The target is the DNA-binding region of a methylated-DNA-(protein)-cysteine S-methyltransferase from Luminiphilus syltensis: MSTLLDPTRVHTVVARIPEGRVASYGQIAELAGYPRRARWIGKVLSAIPSDSALPWHRVIASSGQITCPRAQDAAQRLKAEGVSVSKRRVSLTRYRWQP

The starting binder was a 121-residue nanobody, numbered here sequentially rather than by an antibody scheme: QVQLVESGGGLVQAGGSLRLSCTASGYSFTVGTMAWYRQAPGKERELVAAISRSGSTYYADSVKGRFTISRDNTKNTVSLQMDSLKPEDTAVYYCNAYVRFRSSGVSGSFWGQGTQVTVSS

A model of the two together, with the target as the first chain:
């Protein structure tokens, strides 16, 4: 039916990430039905207002780095959730969301 | 709908104490991590302290040893005991909570309106 990129699908997937867990941009892309569109996921998430209820801070690079423009804010939010953050880096081995 | 209501702010002399409180109200949700942030004039909002549902805590270095966060899960209330207050603690303090809605499993972040804390020298 539709093959258009729909940011709402991205928002729906991101909203399900539990506190204390993280997902990579590639993981979100796959779950939203847009495999290999990780860069586009980054664009969608960067457009979310900083005061949004969506947990945009729980999405990080596959390397474990917090690469979003609001990286300091994201790091603080993850620390508040009990995620170990060092030099804007998070262990995906320890914290990856496994839905 | 989730509403966070802060109380306990005010004016206090340096060396004094204040206790902030925040209650998350609404229906059909579980409250996860609760946190206090603060924002001083001309500065970015910063995390002060956080407490998980299980009671694990985080404190910013600037407040360790002076502030104590606690929570009452039956009332969905988080408190911040602030002792040995300094003028640099002057800020608007905001309550923040992550909730999970029972029906959808969706989580969301909510903020209070803030309460002013002013510490005079």
């Amino acid at each position: 039916m539709s093959t258009l990129l729909d940011p709402t699908r991205v928002h729906t997937v991101v909203a399900r990430i539990p506190e204390g867990r993280v997902a990579s941009y590639g993981q979100i892309a796959e779950l939203a039905g847009y495999p290999r569109r990780a860069r586009w996921i980054g664009k969608v998430l960067s457009a979310i207002p900083s005061d949004s209820a969506l947990p945009w801070h729980r999405v990080i690079a596959s390397s474990g780095q917090i690469t979003c423009p609001r990286a300091q804010d994201a790091a603080q939010r993850l620390k508040a959730e009990g995620v170990s953050v060092s030099k804007r880096r998070v262990s995906l081995t320890r914290y990856r969301w496994q839905p | 709908q989730v509403q966070l209501v802060e109380s306990g702010g005010g004016l206090v002399q340096a060396g004094g104490s204040l206790r902030l409180s925040c209650t998350a109200s609404g229906y059909s949700f579980t409250v996860g991590t609760m946190a206090w942030y603060r924002q001083a004039p001309g500065k970015e909002r910063e995390l002060v302290a956080a407490i998980s549902r299980s009671g694990s805590t985080y404190y910013a270095d600037s407040v360790k040893g002076r502030f104590t966060i606690s929570r009452d899960n039956t009332k969905n209330t988080v408190s911040l005991q602030m002792d040995s207050l300094k003028p640099e603690d002057t800020a608007v303090y905001y309550c923040n909570a992550y909730v999970r809605f029972r029906s959808s499993g969706v989580s969301g972040s909510f903020w209070g309106q803030g309460t002013q804390v002013t510490v005079s020298s």

The site on the target combined helix and loop residues from three stretches: A15 to E19, D51 to R58, and Q76 to E81. From the binder's CDR3, S104, S107 and S109 hydrogen-bonded to target R16, A15 and A53 respectively, while Y98 rested against target H57. In CDR1, T33 hydrogen-bonded to target E19. Framework L47 and CDR2 residues A50 and Y58 lay along the target helix around A80.

All structures and effects described here are model-based predictions, untested by experiment. Each round edited the best design so far, called the baseline.

## Round 1: position 32

With G to H at position 32, predicted binding deteriorated sharply. This CDR1 glycine had only grazed target E19, and with histidine the binder could not be placed confidently. There may be little room for a ring here. The glycine stayed.

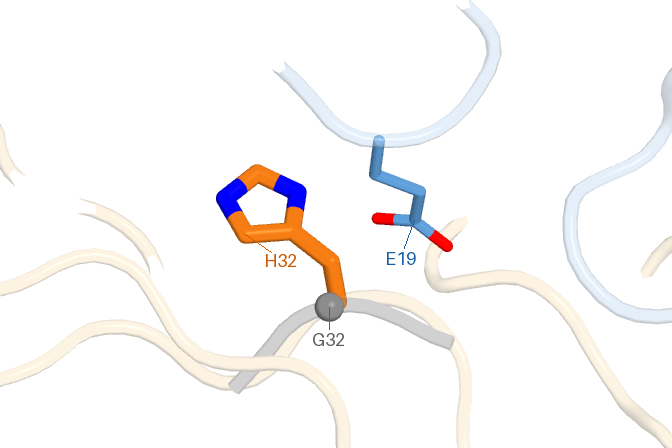
G to H at binder position 32 near target E19, with the old side chain gray, the new one orange and target residues blue. The close-ups each come from a single predicted structure, whose polar contacts are dashed; the discussion ignores those that don't recur across predictions.

## Round 2: position 109

Next came S to P at position 109, and the prediction was much reduced binding. The serine had leaned on target A53 and shared a backbone hydrogen bond with it. Proline lacks an amide hydrogen and restricts the backbone, either of which could explain why no reliable pose emerged. The edit was dropped.

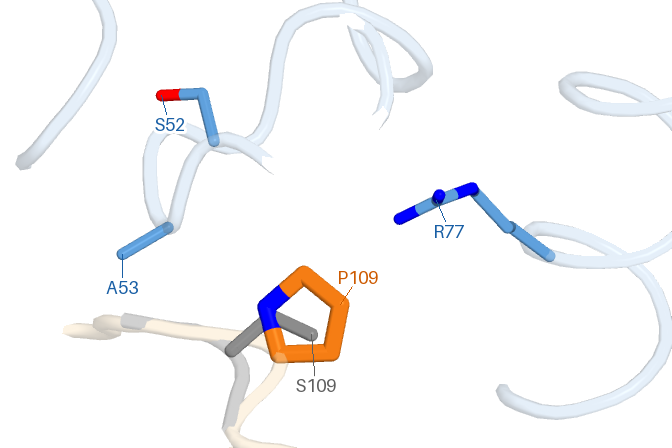
S to P at position 109, laid onto the earlier pose, with target S52, A53 and R77.

## Round 3: position 98

Swapping Y to F at position 98 gave a far weaker predicted binder. The tyrosine had lain against target H57, whereas the variant had no dependable pose. Only the hydroxyl was removed, which suggests it mattered, although the starting contacts did not show why. Tyrosine remained.

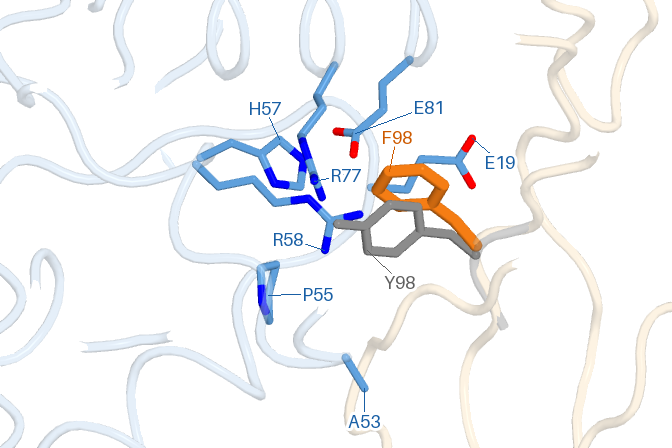
Y to F at position 98, with target residues including H57, R77 and E81.

## Round 4: position 32

Once G to L at position 32 was made, the binder was expected to grip far more loosely. Glycine's glancing contact with target E19 gave way to an uncertain pose. Since aliphatic leucine fared like polar histidine, bulk or lost backbone freedom seemed the likely cause. The baseline stood.

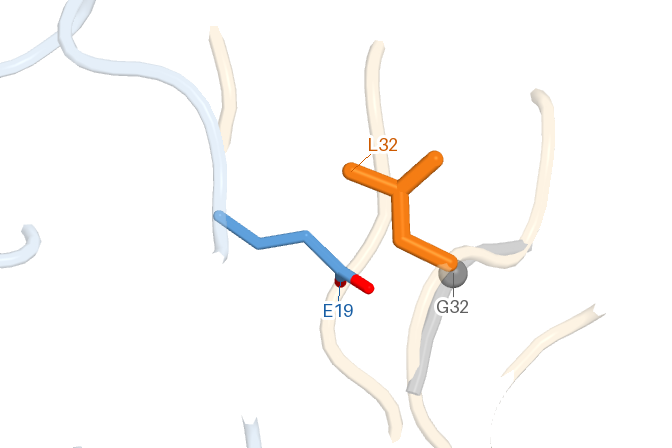
G to L at position 32, superimposed on the earlier pose beside target E19.

## Round 5: position 50

For A to Q at position 50, computed binding went down. This CDR2 alanine had sat against target A80, a fit between small side chains that a long, polar glutamine might disrupt. The variant could not be positioned reliably and was set aside.

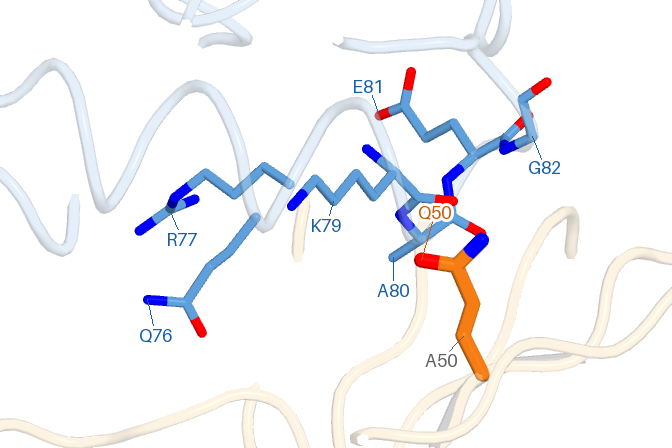
A to Q at position 50, laid onto the earlier pose, with target A80 and its neighbours.

## Round 6: position 50

With A to F at position 50, modelled binding deteriorated. Alanine's contact with target A80 was replaced by no clear arrangement. A hydrophobic replacement had now lost as a polar one had, pointing to size as the problem. Alanine stayed.

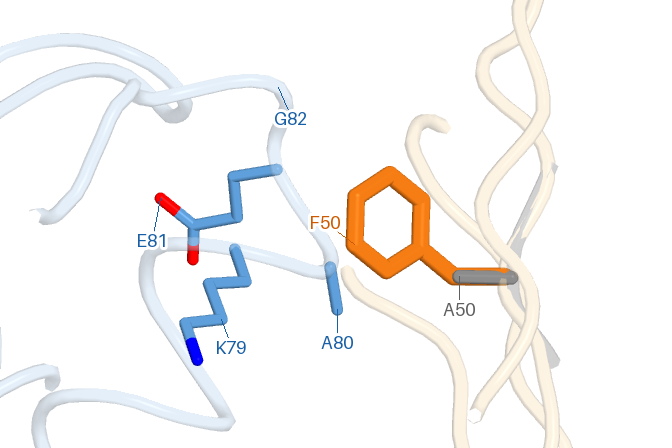
A to F at position 50, overlaid on the earlier pose, with target K79, A80, E81 and G82.

## Round 7: position 107

For S to N at position 107, the prediction was greatly enhanced binding. The serine had hydrogen-bonded to target R58 and to the backbone of A15 and I17. Asparagine let go of R58, kept the others, including the main-chain pairing with A15, and reached the backbone of R16. Its longer amide side chain probably suits this run of exposed target backbone.

Elsewhere, binder Y98 left target H57 to touch E19 and hydrogen-bond to E81. Binder F110 took over from S109 in resting against target A53, and binder T33 lost touch with target A80. The gain may therefore not have been purely local. This design became the baseline.

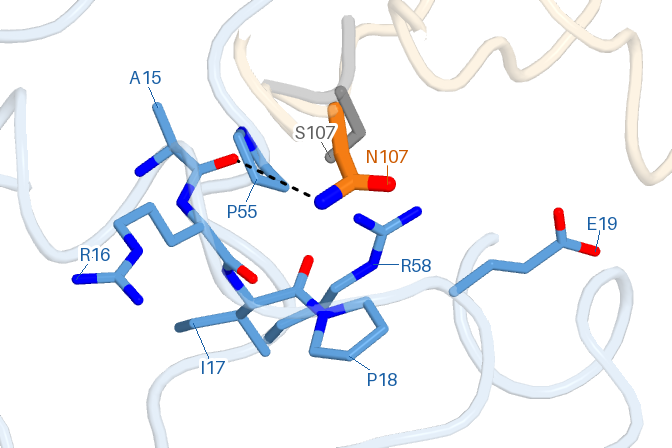
S to N at position 107, with target A15 through E19, P55 and R58.

## Round 8: position 33

Swapping T to N at position 33 left a much weaker binder in the prediction. Threonine had held target E19 through both backbone and side-chain hydrogen bonds. Asparagine is also polar but yielded no trustworthy pose, so threonine's reach or branched shape probably mattered. Threonine was retained.

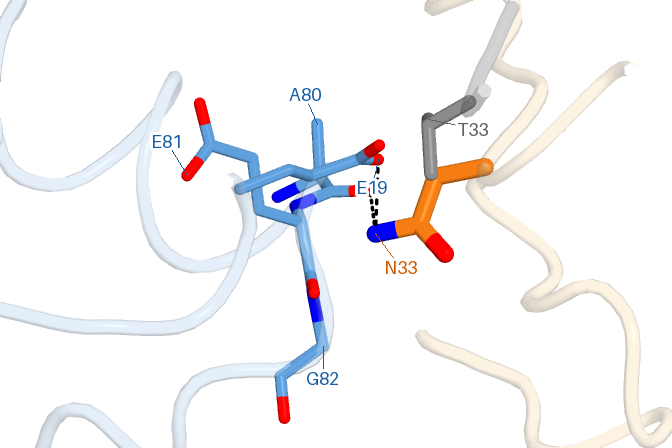
T to N at position 33, with target E19, A80, E81 and G82.

## Round 9: position 50

After A to T at position 50, the expected grip was far looser than the baseline's. Where alanine had met target A80, even this modest, branched enlargement left the pose unresolved. That fitted the idea of a tight space, and the edit was discarded.

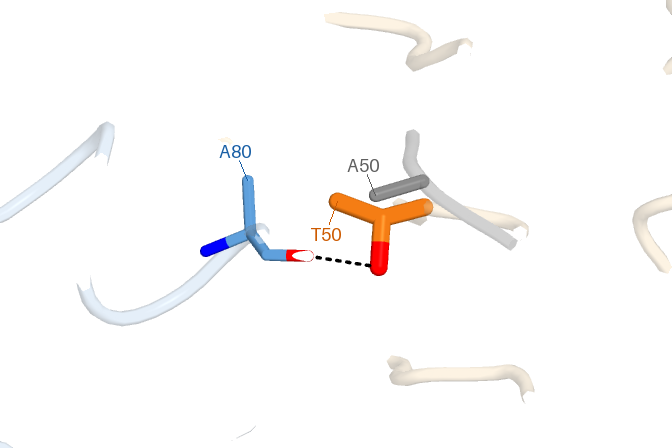
A to T at position 50, beside target A80.

## Round 10: position 107

For N to D at position 107, predicted binding fell steeply. Asparagine had bonded to the backbone of target A15, R16 and I17; aspartate gave no convincing complex. It has nearly the same shape but is charged and cannot donate side-chain hydrogen bonds, so the target probably presents carbonyls that need a donor. N107 stayed.

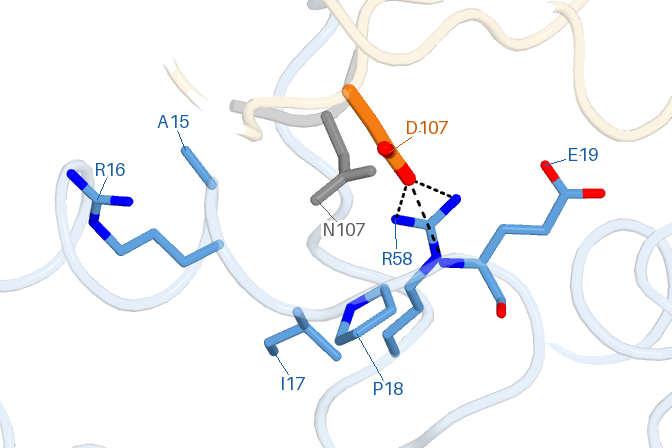
N to D at position 107, with target A15 through E19 and R58.

## Round 11: position 110

With F to Q at position 110, computed binding deteriorated badly. The CDR3 phenylalanine had covered target A53, and without it the binder's placement was uncertain. A flexible, polar glutamine presumably could not replace that nonpolar contact. The ring was kept.

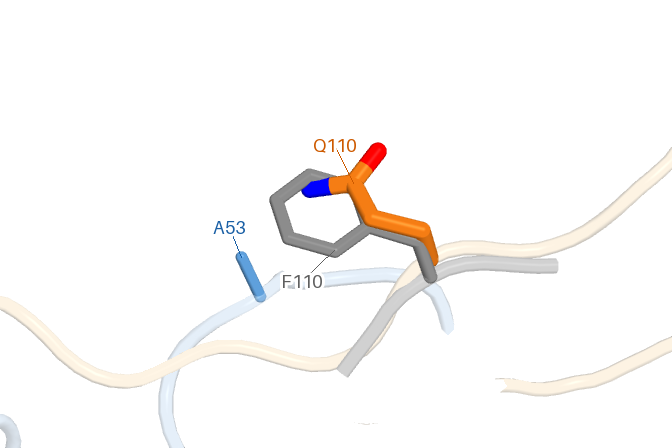
F to Q at position 110, beside target A53.

## Round 12: position 109

Then came S to G at position 109, with a prediction of enhanced binding. The backbone hydrogen bond to target A53 persisted, and the differences lay elsewhere. Binder T33 regained target A80, while binder Y98 moved from target E19 and E81 onto P55 and H57. Glycine may have let the loop settle in a way that rigid proline could not. G109 joined N107 in the baseline.

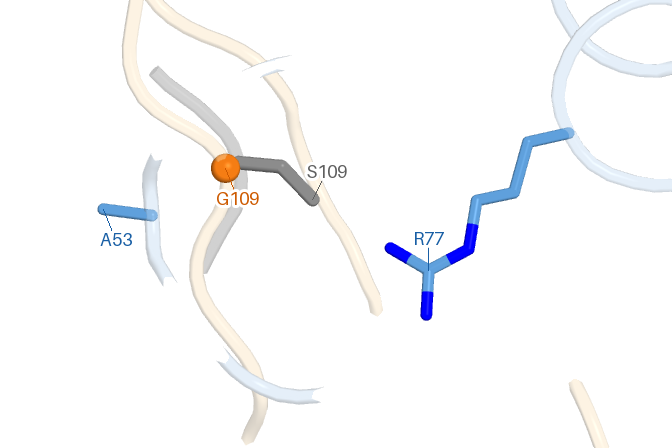
S to G at position 109, with target A53 and R77.

## Round 13: position 98

Swapping Y to E at position 98 produced a weaker predicted binder. Tyrosine had rested on target P55 and H57 and hydrogen-bonded to R77. Glutamate instead formed a salt bridge with target R58, but sat near the like charge of E81. That repulsion and the lost ring contacts probably outweighed the bridge. Tyrosine stayed; taken with round 3, both its ring and its hydroxyl seemed useful.

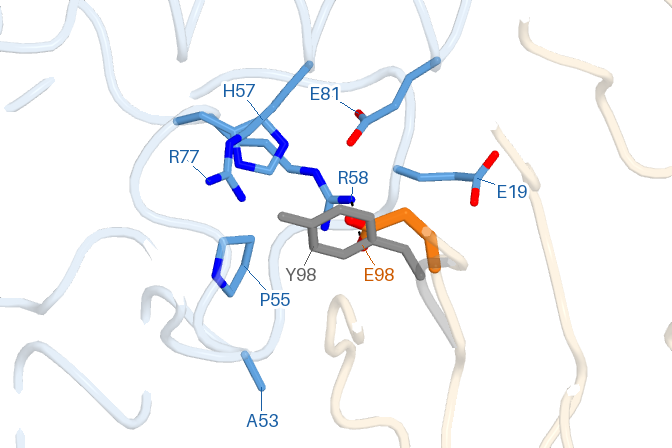
Y to E at position 98, with target residues including P55, H57, R58, R77 and E81.

## Round 14: position 109

Once G to L at position 109 was made, the modelled grip became far looser. Glycine had paired with the backbone of target A53, while leucine left no credible pose. Leucine retains the amide hydrogen that proline lacks, so crowding or reduced flexibility better explained the whole series. Glycine remained.

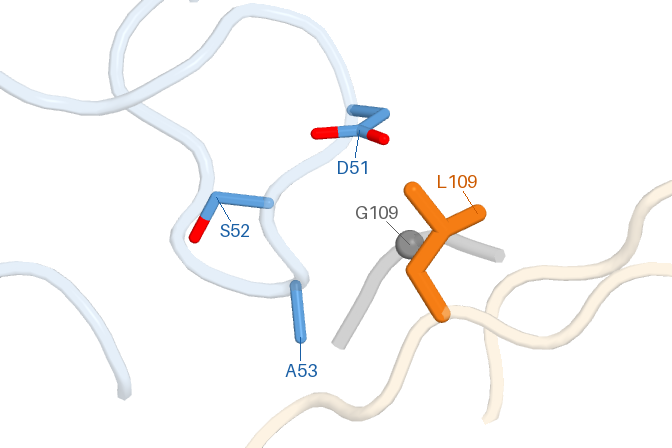
G to L at position 109, with target D51, S52 and A53.

## Round 15: position 52

For S to P at binder position 52, predicted binding went up. Neither residue made a lasting contact with the target, so the contacts did not explain the gain. Proline may have stiffened CDR2 in a useful shape. The edit was carried forward.

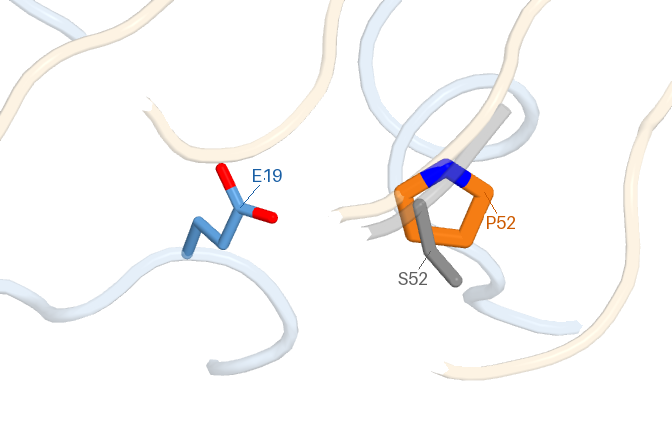
S to P at binder position 52, with target E19.

## Round 16: position 32

With G to L at position 32, now on the updated baseline, computed binding deteriorated severely. Glycine had still only brushed target E19, and leucine again left the pose undefined. The intervening edits had apparently not eased the constraint here, and glycine was kept.

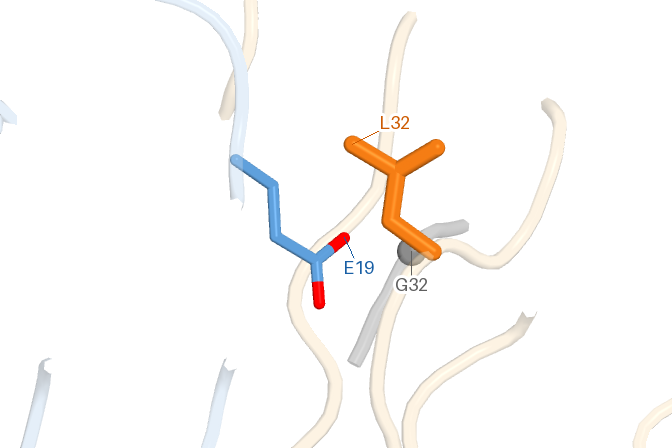
G to L at position 32, near target E19.

## The final design and what the target wants

The best design came from round 15 and combined S to N at position 107, S to G at position 109 and S to P at position 52. It was predicted, with a confident interface, to bind far better than the start: QVQLVESGGGLVQAGGSLRLSCTASGYSFTVGTMAWYRQAPGKERELVAAIPRSGSTYYADSVKGRFTISRDNTKNTVSLQMDSLKPEDTAVYYCNAYVRFRSSGVNGGFWGQGTQVTVSS

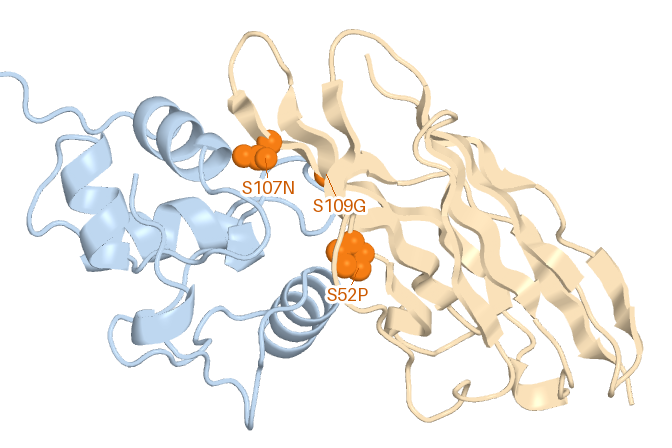
The final complex, with the target pale blue, the binder pale orange and side chains that differ from the start as orange spheres.

The predictions favor a CDR3 that engages the target's backbone. That means a neutral hydrogen-bond donor at binder position 107, best met by asparagine facing target A15 and I17, and glycine at 109 pairing with target A53. They also favor phenylalanine at 110 over target A53, and tyrosine at 98 against target P55, H57 and R77. Outside CDR3, they favor threonine at 33 for target E19, alanine at 50 against target A80, and proline at 52, despite its lack of steady contact.

Binder L47, S104 and W111 also contacted the target in the final model, and binder R45 lay near the like charge of target R77, but none of these was varied. The predictions argue against added bulk at binder positions 32, 50 and 109, acidic residues at 98 and 107, and glutamine at 110. Even conservative edits, Y to F at position 98 and T to N at position 33, carried a large predicted cost.